# Side-chain changes at the interface of a nanobody and a DUF2254 family protein

The target was a DUF2254 family protein from Streptomyces, with the sequence: MPADTSGFLTHVDEAALLNTAIETDSVVLIDRHPGSSLIAGTPLGAAWPRSGEPFSPDTRTRLAEEVPEAVRTGTERTDLQDVAFGLRQLTDIAAKALSPGVNDPTTAVHALSHSSALLCEMVRRDLGPRLLRDDHQRVRVVLRRPGLSDLLGLAVDQPLRYGAGEPAVLARIAMLLREVAWCGAPGQHPPITAALARLRSVIDTGDLDATERRRLTGLTESVDEALAGRWAPGRGD

The starting nanobody, numbered sequentially rather than by an antibody scheme, was: QLQLVESGGGLVQAGGSMRLSCAASRNISSFLMGWHRQAPGKQRELVAKILGDSTDYADSVKGRFTISRDNTKNTVYLQMNSLKVEDTAVYYCAAYDIIESQSYWGQGTQVTVSS

Here is the predicted structure of the unmutated complex.
């Protein structure tokens, strides 16, 4: 189903989408989230009949009219778009600070600290695809949204690439992963584990002295402790 | 610099209730706050955590313990109901400042649950 206009997705009427899906006996996928860019004529998503029988022409017409009506465009940002935009700005700050002409790892560390605070706030929310269910708990609408893997990538991929030779940057990335693990639920741990594996690869292959490598290894182990529900290094003061 | 002082621990019979308090020396509204416990011979474990209005609990205490806070008093609470002998531990208040990457811990308060 194509978008009617160009702009940013600002609102999704979830109740209307769910009612339409139930009344047409379909499953509806919206492959755009609030705050994403829309280009007129591009697909918003898809719909499938639950029965396996093709849609009648009347049902196709109804879906083609009601699904776009439940979706609106505009210039307003959503909360998720605001966070993703903030993470992009912080990542750009970190990348610029780590450029050869600047070499300012302190600024990159501060940017990562603020990225961590944003991620920790977001990880407490329902990330990833939003599923709307009927009264029998069957999925009828899928709203595609960025998950923790997407947001972690946005926050750490460039600082990890450009800061691979900077122990302070690598340390701050390890602490970010620990903080997100502390704030998140176990179901959100796989993206953290994946990011930790990438960090470990950089530490293992980097040009680091033995003292730096030992410290960073200890920090990555503290991420494992956080994923296990423990406060590393396990000491209180 | 942040100081945390726990209070409210002591002896309680199984099935009873107890409320722990953690007084902070300054505003804690932006901190990740939590209660941890350490039973004899065991590792310290997270019991409950709170960031903003969002709370989370260890499986072993869900439905029995409630973490809350009063930002006007800079205090975090742990209400413990339906206490079990297995809840016997030293309970520690913890705070973490994400921006400064700093952890702060109290000295702990003993909770003993008798059968």
């Amino acid at each position: 189903m194509p978008a009617d206009t160009s702009g940013f997705l600002t609102h999704v009427d979830e109740a209307a989408l769910l009612n339409t899906a139930i009344e047409t006996d379909s499953v509806v996928l919206i492959d755009r989230h609030p705050g994403s860019s829309l280009i007129a004529g591009t697909p918003l998503g898809a719909a499938w009949p639950r029965s396996g029988e093709p849609f009648s022409p009347d049902t196709r017409t109804r879906l083609a009219e009601e699904v776009p009506e439940a979706v609106r465009t505009g210039t307003e940002r959503t909360d998720l778009q605001d966070v993703a935009f903030g993470l992009r700005q912080l990542t750009d700050i970190a990348a610029k600070a780590l450029s050869p002409g600047v070499n300012d790892p302190t600024t990159a560390v501060h940017a990562l600290s603020h990225s961590s605070a944003l991620l920790c706030e977001m990880v407490r929310r329902d990330l990833g695809p939003r599923l709307l269910r009927d009264d029998h708990q069957r999925v009828r609408v899928v709203l595609r949204r960025p998950g923790l893997s997407d947001l972690l990538g946005l926050a750490v991929d460039q600082p990890l690439r450009y800061g691979a030779g900077e122990p302070a940057v690598l340390a701050r990335i390890a602490m970010l992963l620990r903080e997100v693990a502390w704030c998140g639920a176990p179901g959100q741990h796989p993206p953290i584990t994946a990011a930790l594996a990438r960090l470990r690869s950089v530490i293992d292959t980097g040009d680091l002295d033995a003292t730096e490598r030992r410290r960073l290894t200890g920090l990555t182990e503290s991420v494992d402790e956080a994923l296990a529900g423990r406060w590393a290094p396990g000491r209180g003061d | 610099q942040l100081q945390l002082v726990e209070s409210g621990g002591g002896l309680v019979q199984a099935g009873g209730s107890m409320r722990l308090s953690c007084a902070a020396s300054r505003n804690i509204s932006s901190f990740l706050m939590g209660w941890h416990r350490q039973a004899p011979g065991k590792q310290r474990e997270l019991v409950a955590k709170i960031l903003g209005d969002s709370t989370d609990y260890a499986d072993s205490v869900k439905g029995r313990f409630t973490i809350s806070r009063d930002n006007t008093k800079n205090t975090v609470y742990l209400q413990m109901n339906s206490l079990k002998v297995e809840d016997t531990a030293v309970y520690y208040c913890a705070a973490y400042d994400i921006i400064e990457s700093q952890s702060y811990w109290g000295q702990g308060t003993q909770v003993t649950v008798s059968s």

All structures and effects described here came from computational assessment of the interface, and none was measured experimentally.

## CDR2 and the flanks of CDR3

The first variant had glycine in place of Ser54 in CDR2 and histidine in place of Ser103 in CDR3. Ser54 had rested against the target's Arg124, whereas Ser103 had no lasting partner. The predicted effect was strongly negative, and the starting design remained the incumbent. No reliable binding arrangement emerged, and the contributions of the two changes could not be separated.

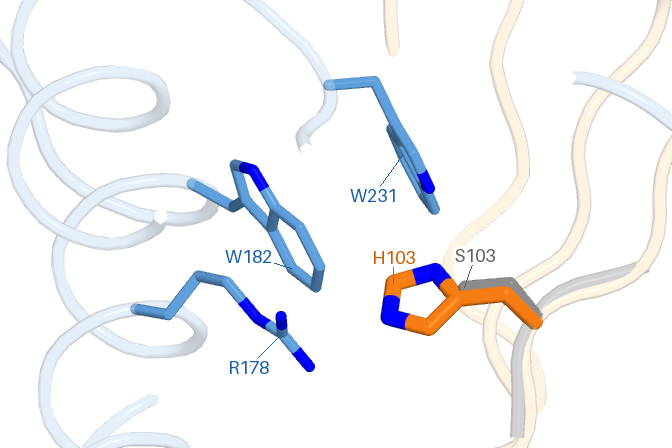
Histidine (orange) in place of Ser103 (gray), overlaid on the incumbent's pose, with target residues Arg178, Trp182 and Trp231 in blue. In every panel, a dashed line is a polar contact in that particular model; the text goes by what most predictions agree on, which may be fewer bonds.

Proline in place of Ser54 was next combined with serine in place of Tyr96. Ser54 had touched the target's Arg124, while Tyr96, in CDR3, had hydrogen-bonded to the target's Glu179 and lain against both it and Trp182. Predicted binding was much weaker, and the nanobody could not be placed with confidence. Serine probably lacked the reach and surface of the aromatic side chain, although proline may also have distorted CDR2.

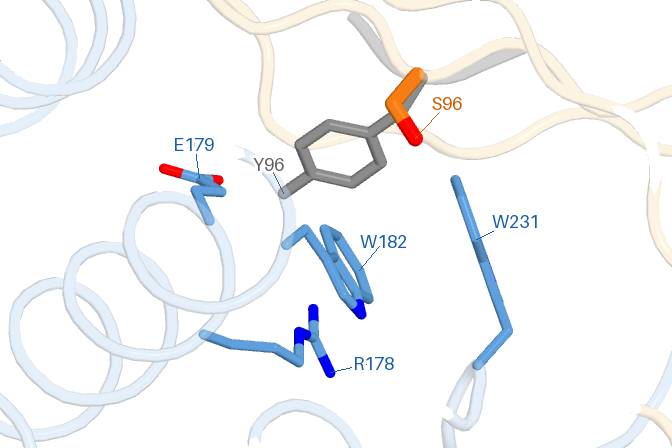
Serine in place of Tyr96, overlaid on the incumbent's pose, with the target's Arg178, Glu179, Trp182 and Trp231.

Lysine in place of Ser103 was tested alone, at a position that had made no consistent contact. The result was a large predicted loss, with no dependable model of the complex. The serine's contacts did not explain this, but a long, charged side chain may have fitted poorly near the target's Trp182 and Trp231.

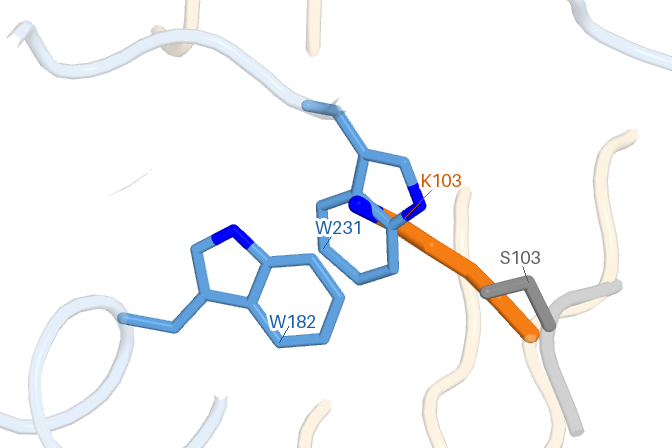
Lysine in place of Ser103, overlaid on the incumbent's pose, with the target's Trp182 and Trp231.

A CDR2 variant carried glutamate in place of Lys49 and aspartate in place of Leu51. Lys49 had hydrogen-bonded to the backbone of the target's Trp182. Leu51 had leaned on the target's Cys120 and Arg124, bonding to the latter through its own backbone. Predicted binding weakened greatly, and the complex had no well-defined geometry. Glutamate could not donate lysine's hydrogen bond, and aspartate removed nonpolar surface, so either might have been responsible.

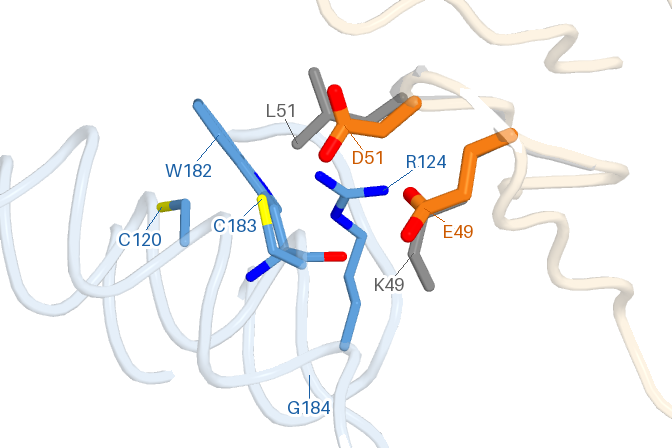
Glutamate in place of Lys49 and aspartate in place of Leu51, overlaid on the incumbent's pose, with the target's Cys120, Arg124, Trp182 and Cys183.

Valine in place of Lys49 was paired with glycine in place of Ser103. Of the old residues, only the lysine had engaged the target steadily, at the backbone of Trp182. This pair gave a large predicted loss and left the nanobody's position uncertain. Valine, like glutamate, had no side-chain donor, but added flexibility in CDR3 was another possible cause.

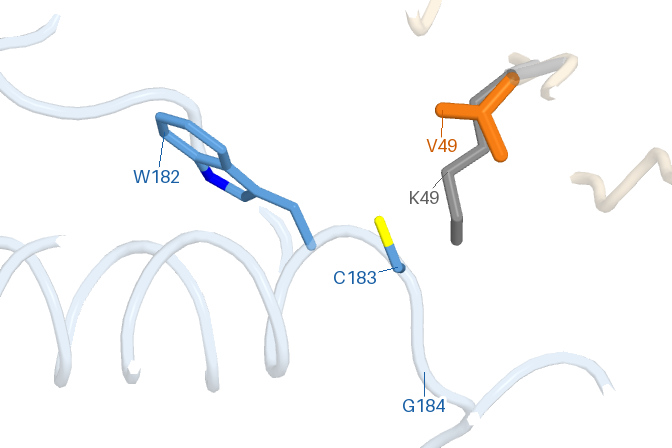
Valine in place of Lys49, overlaid on the incumbent's pose, with the target's Trp182, Cys183 and Gly184.

## The surface around the target's Cys120

Serine in place of Ile98 altered a CDR3 residue that had covered the target's helical Ser116, Ala117 and Cys120 and made a backbone hydrogen bond to its Arg172. The predicted effect was strongly negative, and no convincing complex was obtained. These small target residues presumably offered a shallow surface suited to a branched hydrocarbon, which a short, polar serine could not cover.

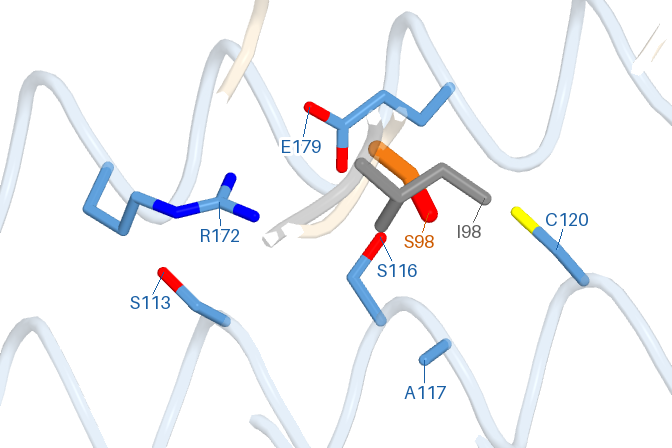
Serine in place of Ile98, with the target's Ser116, Ala117, Cys120 and Arg172.

Aspartate in place of Leu51, which had contacted the target's Cys120 and Arg124, was then examined by itself. Predicted binding was far weaker, with no settled orientation on the target. This change was therefore damaging even with Lys49 intact. Although aspartate might have paired with the arginine, the site appeared to prefer leucine's nonpolar bulk.

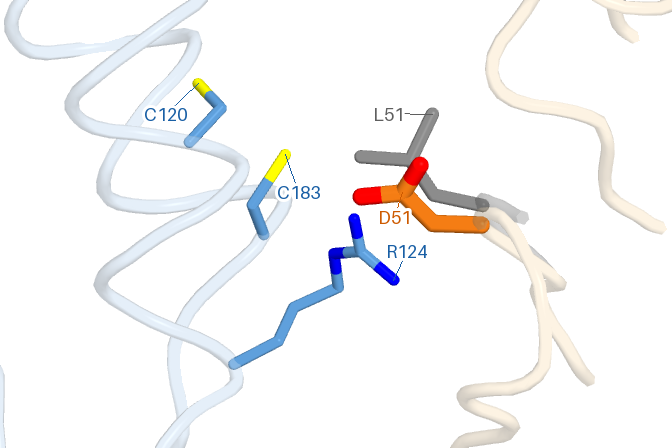
Aspartate in place of Leu51, overlaid on the incumbent's pose, with the target's Cys120, Arg124 and Cys183.

## Small residues bordering the interface

Glycine in place of Ser54 returned alongside aspartate in place of Ser103. Ser54 had lain beside the target's Arg124, and Ser103 had lacked a regular partner. A large predicted loss followed, without a trustworthy structure to interpret. Charge at position 103 may again have been unfavorable, but the glycine was never tested alone and could have contributed.

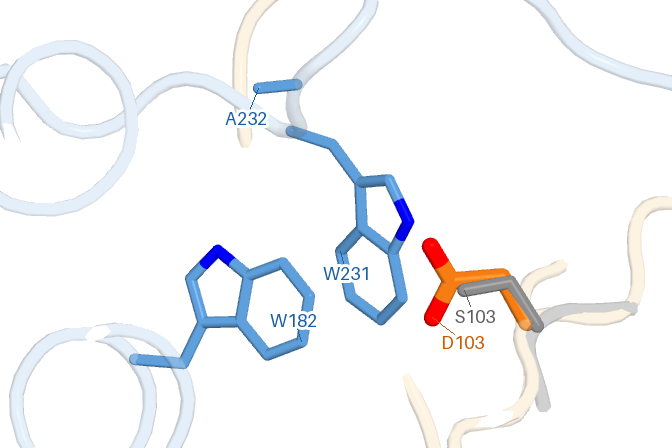
Aspartate in place of Ser103, overlaid on the incumbent's pose, with the target's Trp182, Trp231 and Ala232.

Within CDR3, tryptophan in place of Ala95 accompanied tyrosine in place of Ser101. Ala95 had made no persistent contact, and Ser101 had only grazed the target's Arg172, Met175 and Glu179. The predicted effect was negative and large, and the binding mode was unresolved. Either ring might have crowded the interface or reshaped the loop that carried the binder's Tyr96 and Ile98.

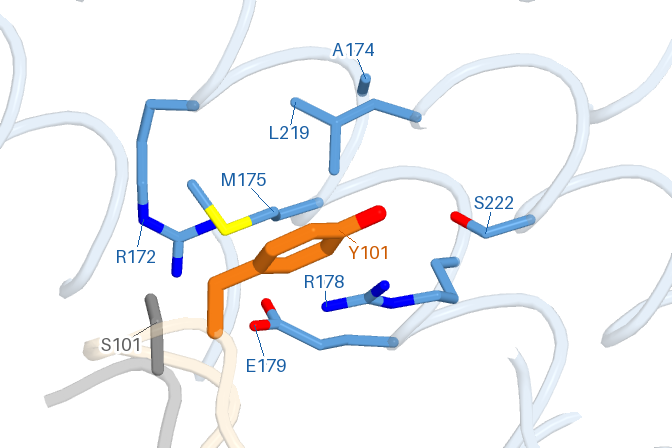
Tyrosine in place of Ser101, overlaid on the incumbent's pose, with the target's Arg172, Met175, Arg178 and Glu179.

Another variant had tyrosine in place of Gly52 in CDR2 and alanine in place of Ser103. Gly52 had brushed the target's Arg124, while Ser103 had no stable contact. The pair produced a predicted gain and became the incumbent. Tyr52 lay against the target's Glu121, and Ala103 against its Pro233. Elsewhere, the binder's Lys49 reached the target's Trp231, and the binder's Asp56 formed a salt bridge with the target's Arg124. Both new side chains plausibly added useful packing, but this comparison could not apportion the credit.

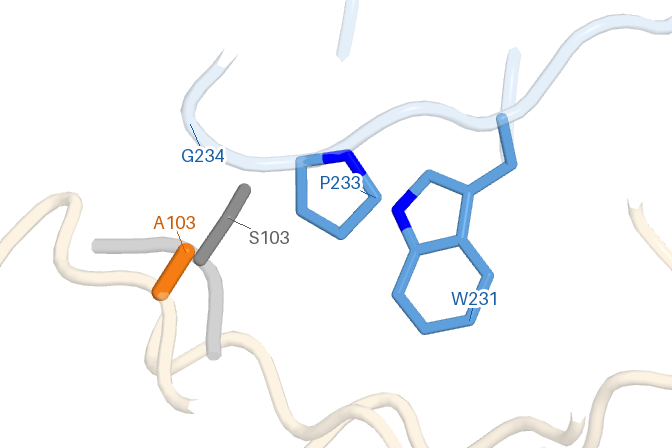
Alanine in place of Ser103, with the target's Trp231, Pro233 and Gly234.

On this background, methionine was placed in CDR1 in place of Gly34, which had made only glancing contact with the target's Trp231. Predicted binding became much weaker, and no placement of the nanobody was credible. The absence of a side chain at this position may have left necessary room for the tryptophan ring.

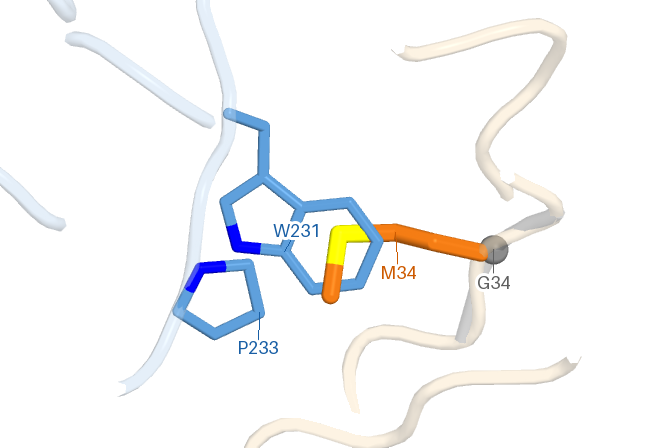
Methionine in place of Gly34, overlaid on the incumbent's pose, with the target's Trp231 and Pro233.

## The aliphatic contacts and the CDR2 turn

Leucine in place of Ile98 changed the branching of the residue that had packed against the target's Ser116, Ala117 and Cys120 and bonded through its backbone to Arg172. The predicted loss was large, and the complex could not be modelled reliably. Taken with the serine result, this suggested that hydrophobicity was insufficient and that isoleucine's particular shape mattered, either for fit or for loop conformation.

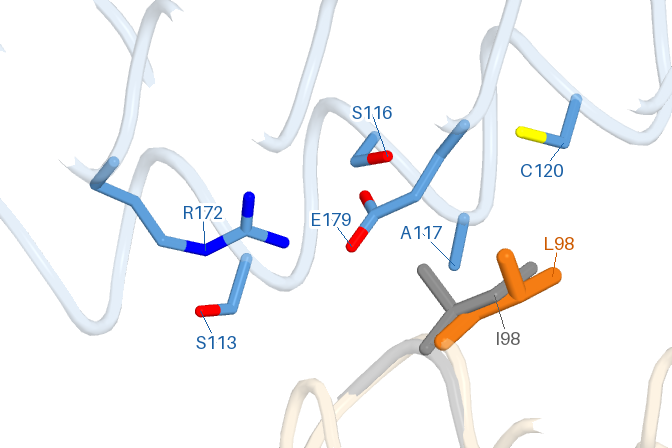
Leucine in place of Ile98, with the target's Ser116, Ala117, Cys120 and Arg172.

Methionine in place of Leu32 altered a CDR1 side chain that had touched the target's Trp182 and Trp231. Its predicted effect was strongly negative, leaving no clear bound arrangement. A flexible, unbranched chain probably matched the two aromatic rings less closely than leucine's forked end did.

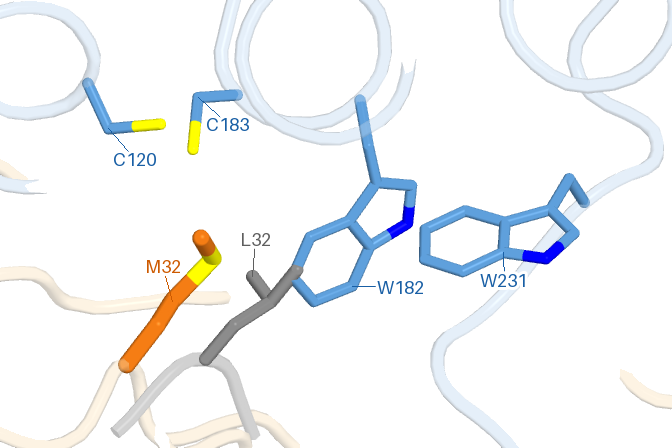
Methionine in place of Leu32, with the target's Cys120, Trp182, Cys183 and Trp231.

Serine in place of Asp53 altered a CDR2 residue that had no sustained contact with the target. Predicted binding was much stronger, and this variant became the incumbent, retaining Tyr52 and Ala103. Ser53 had no regular partner either, but the surrounding contacts shifted. The binder's Leu51 moved from the target's Cys120 to its Trp182, Tyr52 took up the contact with Cys120, and Leu32 reached the target's Cys183. The benefit therefore seemed indirect. Serine may have let the turn settle differently, or removed repulsion from an acidic target residue such as Glu121.

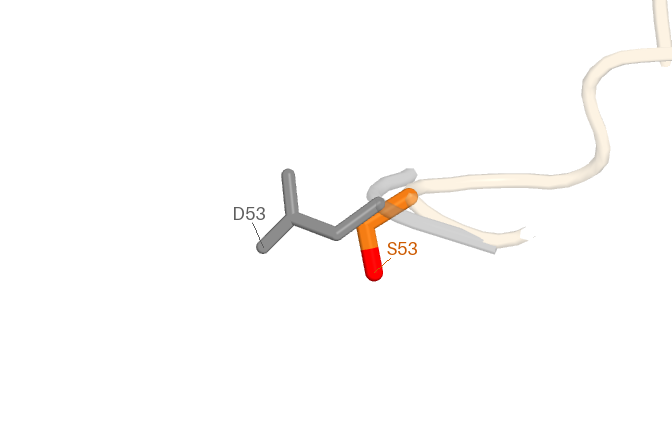
Serine in place of Asp53, with no target residue near enough to be drawn.

Serine in place of Ala103 restored the starting residue where alanine had rested on the target's Pro233. This brought a large predicted loss. The serine still touched Pro233 and even hydrogen-bonded to the backbone of the target's Gly234, while the binder's Leu51 regained the target's Arg124. However, the target's Trp231 lost its backbone hydrogen bond with the binder's His36 and its packing with Ala94, and the binder's Leu32 parted from the target's Cys183. The reversal isolated the value of alanine in this background, and suggested that accommodating the hydroxyl disturbed a more important fit around Trp231.

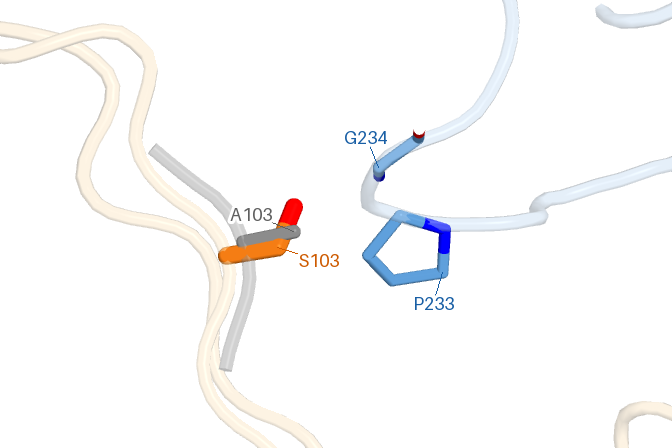
Serine in place of Ala103, with the target's Pro233 and Gly234.

Leucine in place of Ala94 was combined with tryptophan in place of Ile98, both in CDR3. Ala94 had abutted the target's Trp231. Ile98 had covered the target's Ser116, Ala117, Cys120 and Glu179, with its backbone bonded to Arg172. Predicted binding was far weaker, and no secure docking geometry was found. Both changes added bulk at existing contacts, so crowding at either was a reasonable explanation.

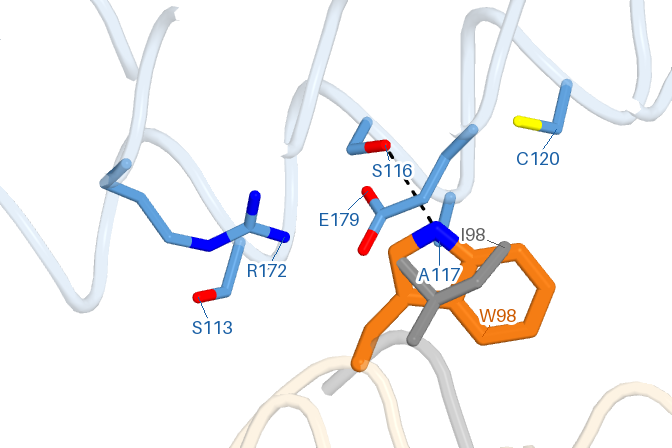
Tryptophan in place of Ile98, with the target's Ser116, Ala117, Cys120, Arg172 and Glu179.

Valine in place of Leu32 shortened a side chain that by then spanned the target's Trp182, Cys183 and Trp231. The predicted effect was strongly negative. Val32 retained only Trp231, while the binder's Lys49 came to pack against the target's Trp182 and Leu51 shifted from that residue back to the target's Cys120. Valine was apparently too short to bridge the site, and the methionine result implied that length without leucine's shape was also inadequate.

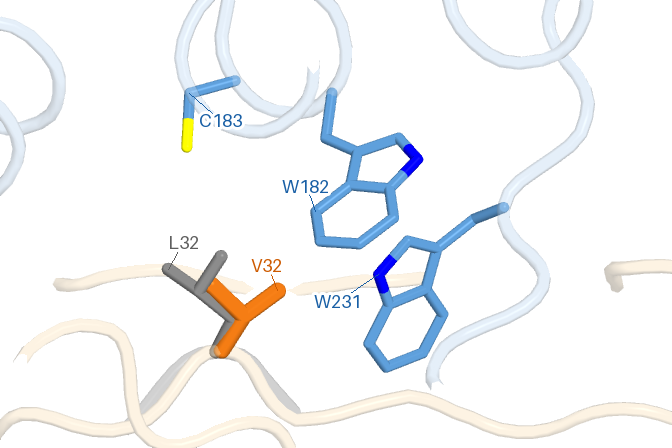
Valine in place of Leu32, with the target's Trp182, Cys183 and Trp231.

## The interface as a whole

The best design carried tyrosine in place of Gly52, serine in place of Asp53 and alanine in place of Ser103, and its predicted binding was much stronger than that of the start. Its sequence was: QLQLVESGGGLVQAGGSMRLSCAASRNISSFLMGWHRQAPGKQRELVAKILYSSTDYADSVKGRFTISRDNTKNTVYLQMNSLKVEDTAVYYCAAYDIIESQAYWGQGTQVTVSS

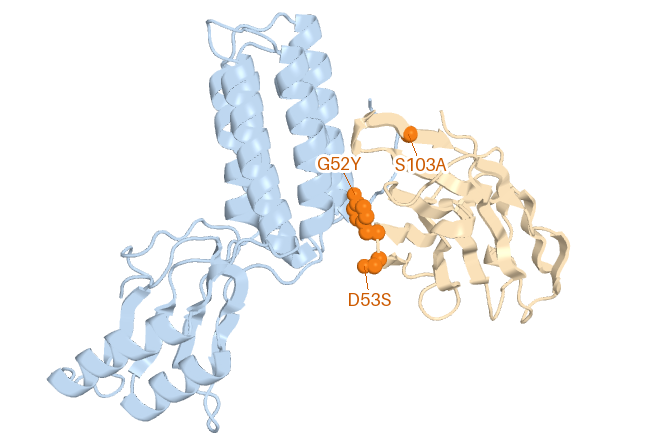
The whole final complex, with the target in pale blue, the binder in pale orange and the changed side chains Tyr52, Ser53 and Ala103 as orange spheres.

The final interface was modelled with confidence and centred on the target's Trp182 and Trp231. The binder's Leu32 and Lys49 engaged both, Leu51 and Tyr96 lay against Trp182, and Ala94 joined the framework residues His36 and Leu46 around Trp231. The target's Pro233 met the binder's Tyr96, Ala103 and Trp105. Along the target's helix from His114 to Glu121, the binder presented Ile99, Ile98 and Tyr52, with its Ser54 resting on the target's Arg124 just beyond.

The predictions favored closely fitted nonpolar side chains on the binder. Single changes supported leucine at 32 and 51, isoleucine at 98 and alanine at 103, together with neutral serine rather than aspartate at 53. Evidence from paired changes was less direct, but was consistent with lysine at 49 as a donor to the target's backbone, tyrosine at 96 as a partner for the target's Glu179, and tyrosine at 52 over its Cys120 and Glu121.

The predictions disfavored aspartate at binder position 51, long or polar side chains at 103, and added bulk at 34, with more tentative warnings against bulk at 94, 95 and 101. Even conservative exchanges at 32 and 98 brought large predicted losses, so the shape of those side chains appeared to matter as well as their hydrophobicity.